# A nanobody against a Streptomyces acyl carrier protein

Our target was an acyl carrier protein from an unclassified Streptomyces, or possibly one domain of it: MVEAADTSSEAVFNQVVDVLVDELGVPRSKITPESHVFRDLGLDSLDLMTAVTLFEGRFGVTILDEDIGHMVVVQDAADVVLSKVRS

Our starting nanobody, numbered sequentially along its chain, was this: QVQLVESGGGLVQAGGTLKLSCAASGSSVSNLLMAWYRQAPGKQRELVASITRRGRTHYADSVKGRFTISKDNAENTLYLRMNSLKPEDTAVYYCKAYELRDGIAVGYWGQGTQVTVSS

In silico complex, binder last:
């Protein structure tokens, strides 16, 4: 049984979703991999930056402005985090 | 335009305490997402702690229980109280703020303050 940081794409996605639900108050029922962070989840740009700071803290990664520009749907956020963990 | 000026860094013995300040101007800290980042030599800048506009705080696991982020609206200042300091905490500490302007988050950095923890 391994308790090291689980960095599978599914585990990262689930943790991204947990941040959106637990920290930003997004209803879990609104969240799919294809949900648009602004249009579908009702977040503003500052909410997105809040989420990014939480991802940095939780995963121990650095997320750059150019990475944030790729975060259109929830899966994009998970993909960015995954790429930073594996680099 | 927001300006951030950090102070309070210095040399401290392991186990010691420091309090960092980040004086903000150009906007109220109550309107800003604010954070402390740090960068040790040869490493990427990493998040230490953040505080939302509404005062909700979050911490990196490596500092949880030892560091406290807070802000004071009257002084328009962000703080980081660092207890039980370790040599691994040695870094330049940067204040970061975001404000919402015309629907777009705009970010600002301070110049940084050095914290050195001797064993």
């Amino acid at each position: 049984m391994v308790e090291a940081a689980d960095t599978s794409s599914e585990a990262v996605f689930n943790q991204v979703v947990d941040v959106l639900v637990d920290e930003l108050g997004v209803p879990r029922s609104k969240i799919t991999p294809e949900s648009h962070v602004f249009r579908d989840l009702g977040l503003d740009s500052l909410d997105l930056m809040t989420a990014v700071t939480l991802f940095e803290g939780r995963f121990g990664v650095t997320i750059l402005d150019e990475d944030i520009g790729h975060m259109v749907v929830v899966q994009d956020a998970a993909d960015v985090v995954l790429s930073k963990v594996r680099s | 335009q927001v300006q951030l000026v950090e102070s309070g860094g210095g040399l401290v013995q392991a186990g010691g305490t420091l309090k960092l300040s980040c004086a903000a101007s150009g906007s109220s800290v109550s309107n800003l997402l604010m954070a402390w980042y740090r960068q040790a030599p040869g490493k990427q800048r990493e998040l230490v702690a953040s505080i939302t506009r509404r005062g909700r705080t979050h911490y990196a696991d490596s500092v949880k229980g030892r560091f406290t982020i807070s802000k004071d609206n009257a002084e328009n200042t962000l703080y980081l109280r660092m207890n039980s300091l370790k040599p691994e905490d040695t870094a330049v500490y940067y204040c970061k703020a975001y404000e919402l302007r015309d629907g777009i988050a705009v970010g600002y950095w301070g110049q940084g303050t050095q914290v050195t923890v001797s064993s």

The site lay mostly on helices. The target's Leu46, Met49, Thr50 and Leu54 formed a largely hydrophobic patch, bordered by the acidic Glu23, Asp44, Asp47 and Glu56. All three of the nanobody's CDR loops reached this surface, while its framework met the target's Glu56 and Thr62.

Nothing here was measured: the structures were predicted, and each outcome came from comparing computed interfaces. Every mutant was built on, and ranked against, the best design so far, which I'll call the parent.

## The loops around the target's Leu46 and Thr50

We began with two swaps, arginine 53 to aspartate in CDR2 and isoleucine 104 to glutamine in CDR3. Arg53 had rested against the target's Leu46, and Ile104 had only grazed its Ser45. The mutant ranked better and became the parent. Both new residues kept those contacts, while the binder's Tyr98 lost touch with Leu46. The contacts did not explain the gain, and neither swap could claim it alone.

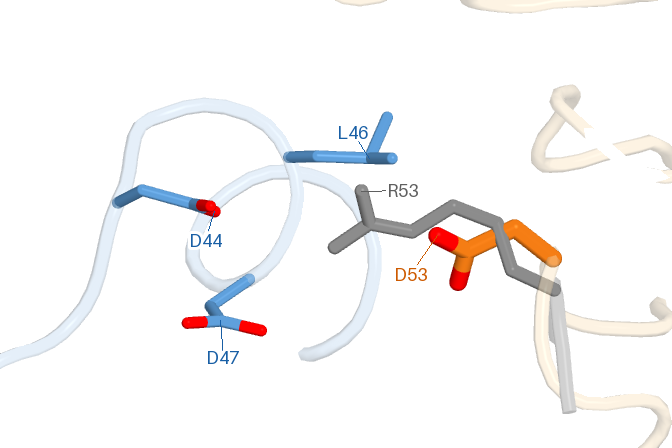
Arginine 53 to aspartate near the target's Asp44, Leu46 and Asp47, with the old side chain gray, the new one orange and target residues blue. In every panel, a dashed line is a polar contact in that particular model; a bond that most other predictions lack is treated as absent in the text.

Next came threonine 52 to valine, at a CDR2 position that just brushed the target's Thr50. This ranked far lower, and the model could no longer place the nanobody with confidence. Valine is about the size of threonine but lacks its hydroxyl, which may have mattered in this version of the loop. The faint contact gave no explanation.

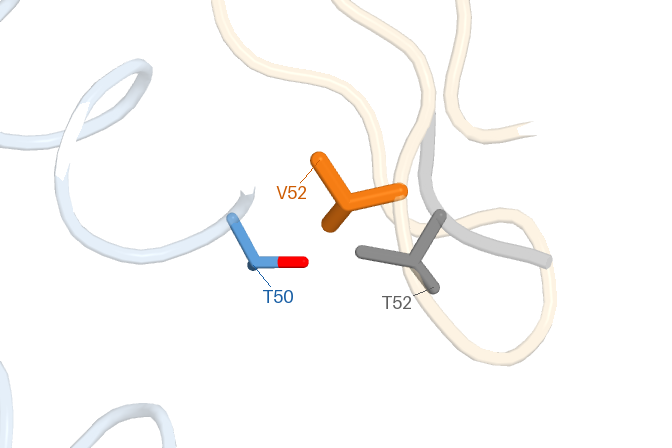
Threonine 52 to valine beside the target's Thr50.

Then we paired leucine 33 to phenylalanine with arginine 56 to asparagine. Leu33, in CDR1, had nestled against the target's Leu46, Met49 and Thr50. Arg56, in CDR2, had formed a salt bridge with the target's Glu23 and hydrogen bonds to the backbone there and at Asp22. The pair ranked far worse, with no reliable placement. A ring might have crowded the patch, but the swaps could not be separated.

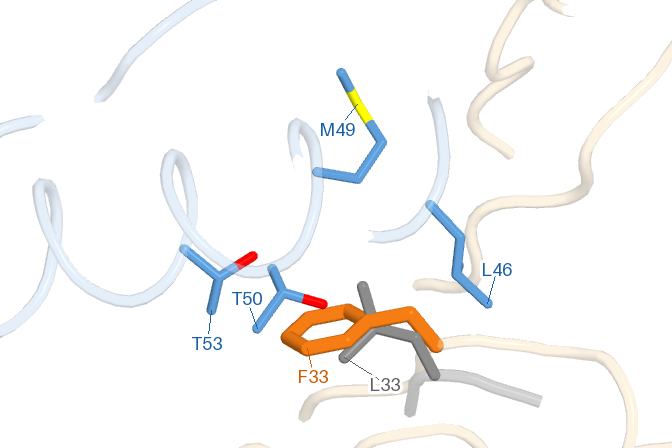
Leucine 33 to phenylalanine among the target's Leu46, Met49, Thr50 and Thr53.

Threonine 52 to valine returned, this time with alanine 105 to tyrosine. Thr52 had lain lightly by the target's Thr50, while Ala105, in CDR3, had sat against its Ser45 and Leu46, with a backbone hydrogen bond to Ser45. The ranking fell far below the parent's, and the pose was uncertain. Tyrosine may have been too large, though valine alone had already produced such a drop.

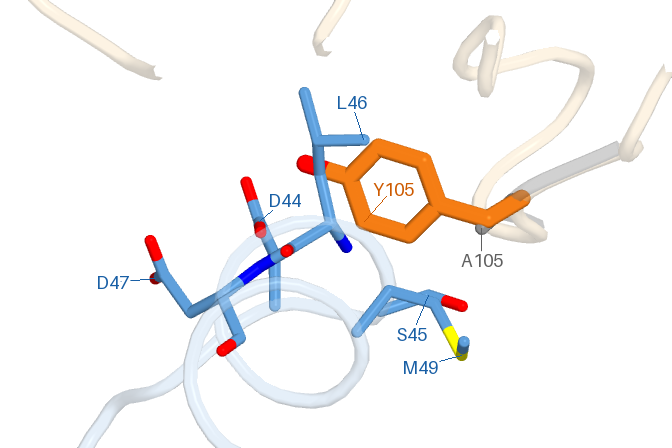
Alanine 105 to tyrosine, laid onto the parent's pose, by the target's Ser45, Leu46 and Met49.

The following mutant combined leucine 33 to glutamine, arginine 56 to asparagine and alanine 105 to threonine. These residues had met the target's hydrophobic patch, its Glu23 and its Ser45, respectively. It too ranked far worse and yielded no dependable complex. A polar amide was plausibly a poor partner for the patch, although any of the swaps could have contributed.

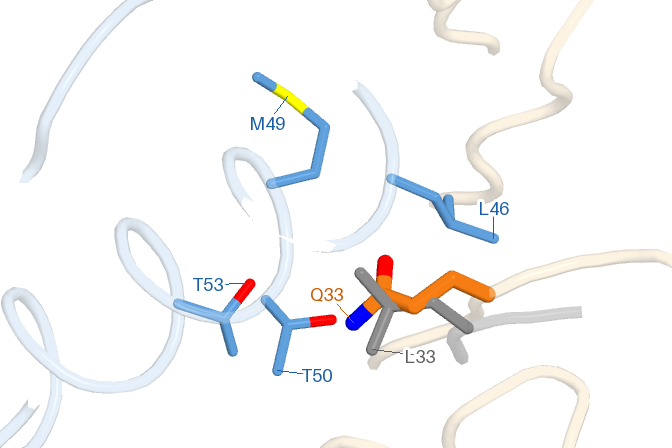
Leucine 33 to glutamine facing the target's Leu46, Met49, Thr50 and Thr53.

## The contacts with the target's Met49 and its neighbors

Within CDR3, we changed tyrosine 98 to leucine and glycine 103 to histidine. Tyr98 had leaned on the target's Met49, and Gly103 had skimmed its Ser45. This mutant ranked much lower, without a trustworthy pose. Glycine allows backbone shapes that other residues resist, so replacing it may have strained the loop.

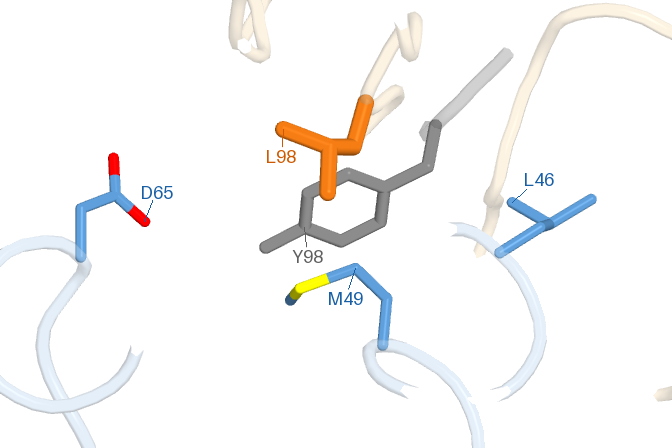
Tyrosine 98 to leucine, overlaid on the parent's pose, with the target's Leu46, Met49 and Asp65.

Another mutant carried leucine 33 to phenylalanine and threonine 52 to tyrosine. Leu33 had covered the target's Leu46, Met49 and Thr50, and Thr52 had just reached that same threonine. The result was a far worse ranking and no settled placement. Two aromatic rings so close together may have needed more room than the surface offered.

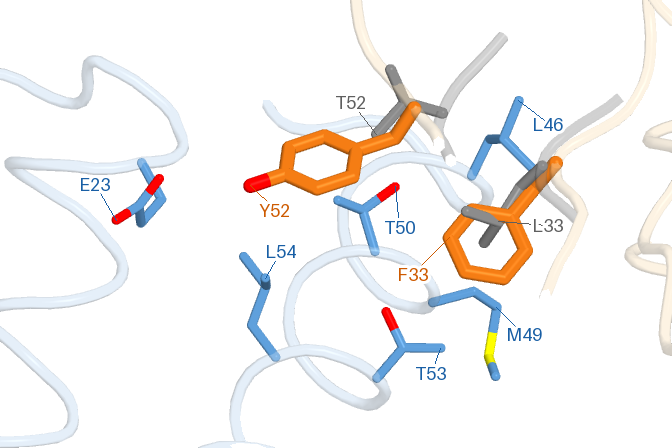
Leucine 33 to phenylalanine and threonine 52 to tyrosine, set on the parent's pose, near the target's Leu46, Met49, Thr50 and Leu54.

We then took leucine 33 to alanine, histidine 58 to arginine and leucine 100 to methionine. Leu33 had lain on the patch. His58 had hydrogen-bonded to the target's Glu23 and pressed against its Leu54, while Leu100 had lightly touched its Asp44, Ser45 and Leu46. The trio ranked far lower, its pose unresolved. Alanine may have left a gap, or arginine may have failed to reproduce histidine's fit.

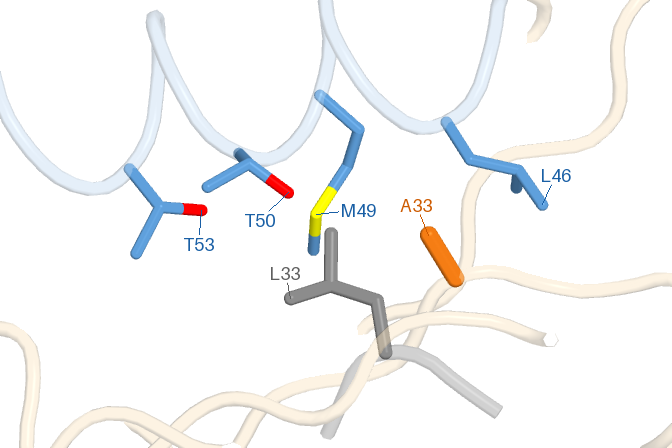
Leucine 33 to alanine opposite the target's Leu46, Met49, Thr50 and Thr53.

## CDR2 and the acidic rim

In CDR2, we swapped aspartate 53 to tyrosine and arginine 54 to glutamate. Asp53 had rested on the target's Leu46, and Arg54 had no lasting partner. The mutant ranked far worse. Tyr53 still met Leu46 and Glu54 had no steady contact, but the binder's Arg56 lost its hydrogen bond to the target's Asp22 backbone, and Ala105 came off Leu46. Perhaps the swaps had shifted how the nanobody sat.

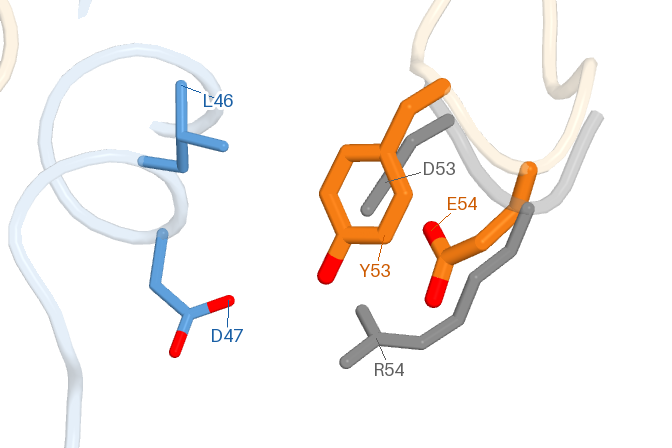
Aspartate 53 to tyrosine and arginine 54 to glutamate, with the target's Leu46 and Asp47.

Next were arginine 56 to histidine, tyrosine 98 to methionine and glycine 103 to leucine. The old residues had bridged to the target's Glu23, leaned on its Met49 and grazed its Ser45, respectively. The ranking dropped far below the parent's, and no convincing pose emerged. Losing the glycine was again a suspect, though an unproven one.

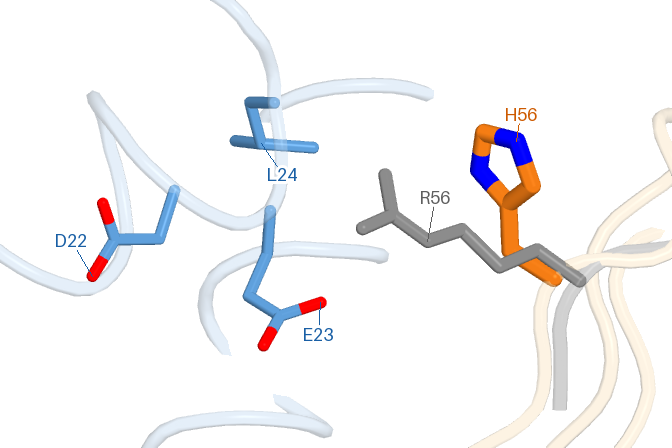
Arginine 56 to histidine, placed on the parent's pose, beside the target's Asp22, Glu23 and Leu24.

Then came arginine 56 to serine alone, at the residue that had held the salt bridge to the target's Glu23 and the backbone hydrogen bonds nearby. It ranked higher and became the parent. Ser56 made only faint contact with Glu23, so the salt bridge had been dispensable. A long, flexible side chain at an exposed edge may have cost more to hold in place than it returned. This also cast doubt on blaming the earlier drops simply on losing Arg56.

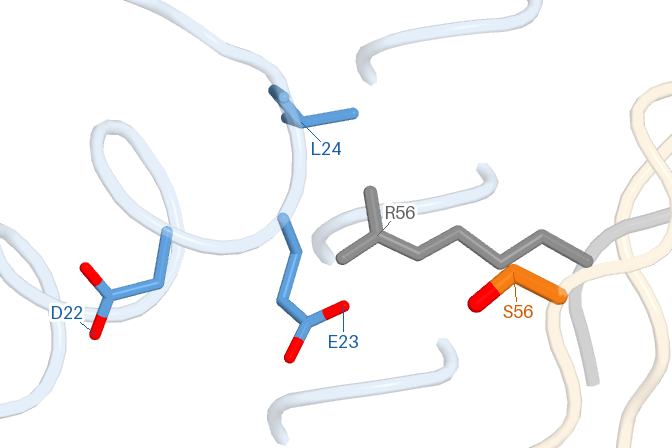
Arginine 56 to serine next to the target's Asp22, Glu23 and Leu24.

On that parent we made threonine 52 to valine, aspartate 53 to lysine and glycine 55 to aspartate. Thr52 had brushed the target's Thr50, Asp53 had by then only skimmed its Leu46, and Gly55 had no steady contact. This mutant ranked better and was carried forward.

Val52 now nestled against the target's Thr50 and Leu54, Lys53 formed a salt bridge with its Asp47, and Asp55 found no regular partner. The binder's Ser56 also gained a hydrogen bond to Glu23, and Ala105 reached Met49. Reversing the charge near Asp47 made chemical sense, though no swap was isolated. Notice that the same valine had ranked far worse earlier, so its effect apparently depended on the surrounding loop.

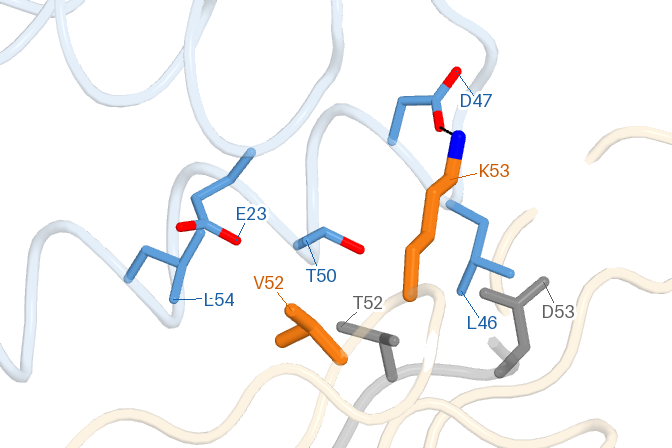
Threonine 52 to valine and aspartate 53 to lysine, with the target's Leu46, Asp47, Thr50 and Leu54.

## CDR1 and CDR3 over the hydrophobic patch

Over the patch, we changed leucine 33 to isoleucine and tyrosine 98 to leucine. Leu33 had spanned the target's Leu46, Met49 and Thr50, and Tyr98 had lain against Met49. A higher ranking made this the parent. Ile33 kept only Leu46, while Leu98 held on to Met49. The gain may therefore have come from a better fit between aliphatic side chains. Leu98 had appeared in a much lower-ranking mutant before, but with His103 and on a different parent.

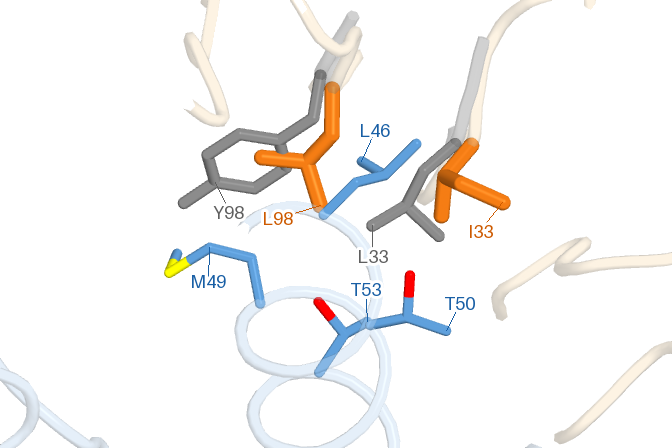
Leucine 33 to isoleucine and tyrosine 98 to leucine against the target's Leu46, Met49, Thr50 and Thr53.

We then turned leucine 98 to tyrosine again and added glutamine 104 to arginine. Leu98 had rested on the target's Met49, and Gln104 had just reached its Ser45. The mutant ranked worse. Both contacts persisted, leaving the cause unclear. The result fitted a preference for leucine at 98 in this parent, but the arginine could also have been responsible.

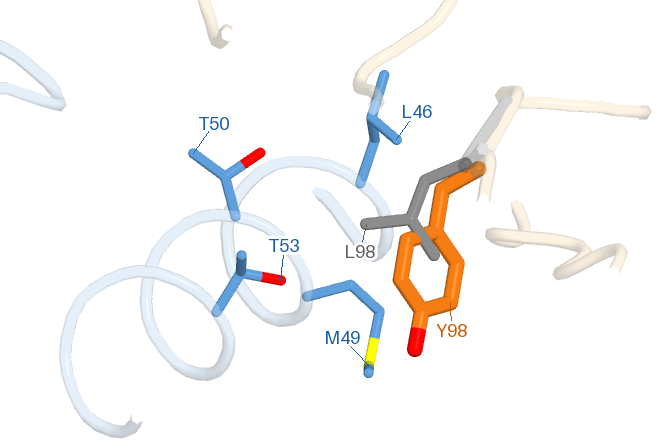
Leucine 98 to tyrosine near the target's Leu46, Met49, Thr50 and Thr53.

Isoleucine 33 to tyrosine came with leucine 98 to arginine, replacing residues that had sat on the target's Leu46 and Met49. This pair ranked far lower, and the model found no secure placement. A bulky ring and a charge probably suited that nonpolar surface poorly.

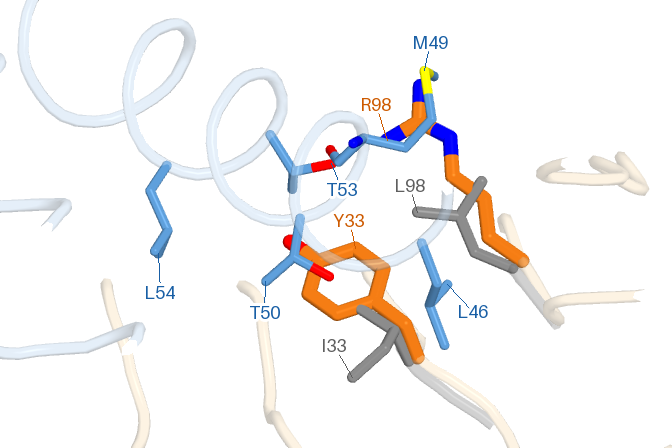
Isoleucine 33 to tyrosine and leucine 98 to arginine, laid onto the parent's pose, by the target's Leu46, Met49 and Thr50.

We also combined serine 50 to glutamate, glutamate 99 to leucine and alanine 105 to aspartate. Ser50 had grazed the target's Thr53 and Leu54, and Glu99 its Leu46. Ala105 had fitted against the target's Ser45 and Met49, keeping its backbone hydrogen bond. The mutant ranked far worse, with an uncertain pose. New carboxylates near nonpolar residues, on an already acidic target, were a plausible cause.

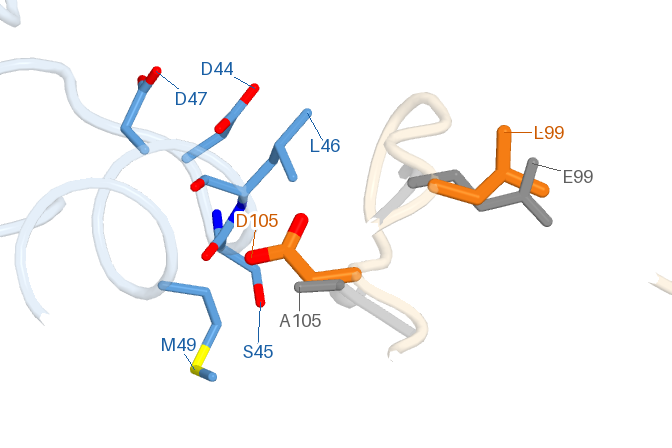
Alanine 105 to aspartate and glutamate 99 to leucine, overlaid on the parent's pose, with the target's Asp44, Ser45, Leu46 and Met49.

## The whole interface

The best design overall was the parent that had gained Ile33 and Leu98. It also carried Val52, Lys53, Asp55, Ser56 and Gln104, ranked far better than the start, and had a confidently predicted interface.

Its sequence was: QVQLVESGGGLVQAGGTLKLSCAASGSSVSNLIMAWYRQAPGKQRELVASIVKRDSTHYADSVKGRFTISKDNAENTLYLRMNSLKPEDTAVYYCKALELRDGQAVGYWGQGTQVTVSS

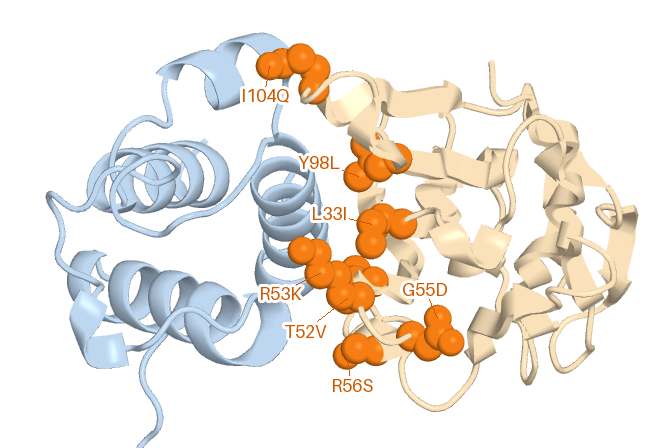
The final complex, with the target pale blue, the binder pale orange and the side chains that differ from the start shown as orange spheres.

So what did this target want? At the center, the predictions favored medium-sized aliphatic side chains: the binder's Ile33 and Leu100 on the target's Leu46, Leu98 on Met49, and Val52 on Thr50 and Leu54, the last only in the remodeled CDR2. The binder's small Ala105 fitted against the target's Ser45 and Met49, with a backbone hydrogen bond to Ser45.

At the rim, they favored the binder's positive Lys53, which paired with the target's Asp47 and lay against its Leu24. The binder's Ser56 and His58 hydrogen-bonded to the target's Glu23. The unchanged framework held the other side, with Tyr37 and Leu47 at the target's Glu56, and Gln44 and the Arg45 backbone at its Thr62.

The predictions disfavored mutants with aromatic, polar or very small residues at binder position 33, a charge at 50 or 98, anything larger at 105, or a replacement for Gly103. Those swaps all came in combinations, so each remained only a suspect. Overall, the models favored a compact hydrophobic center edged with polar partners for the target's acidic residues.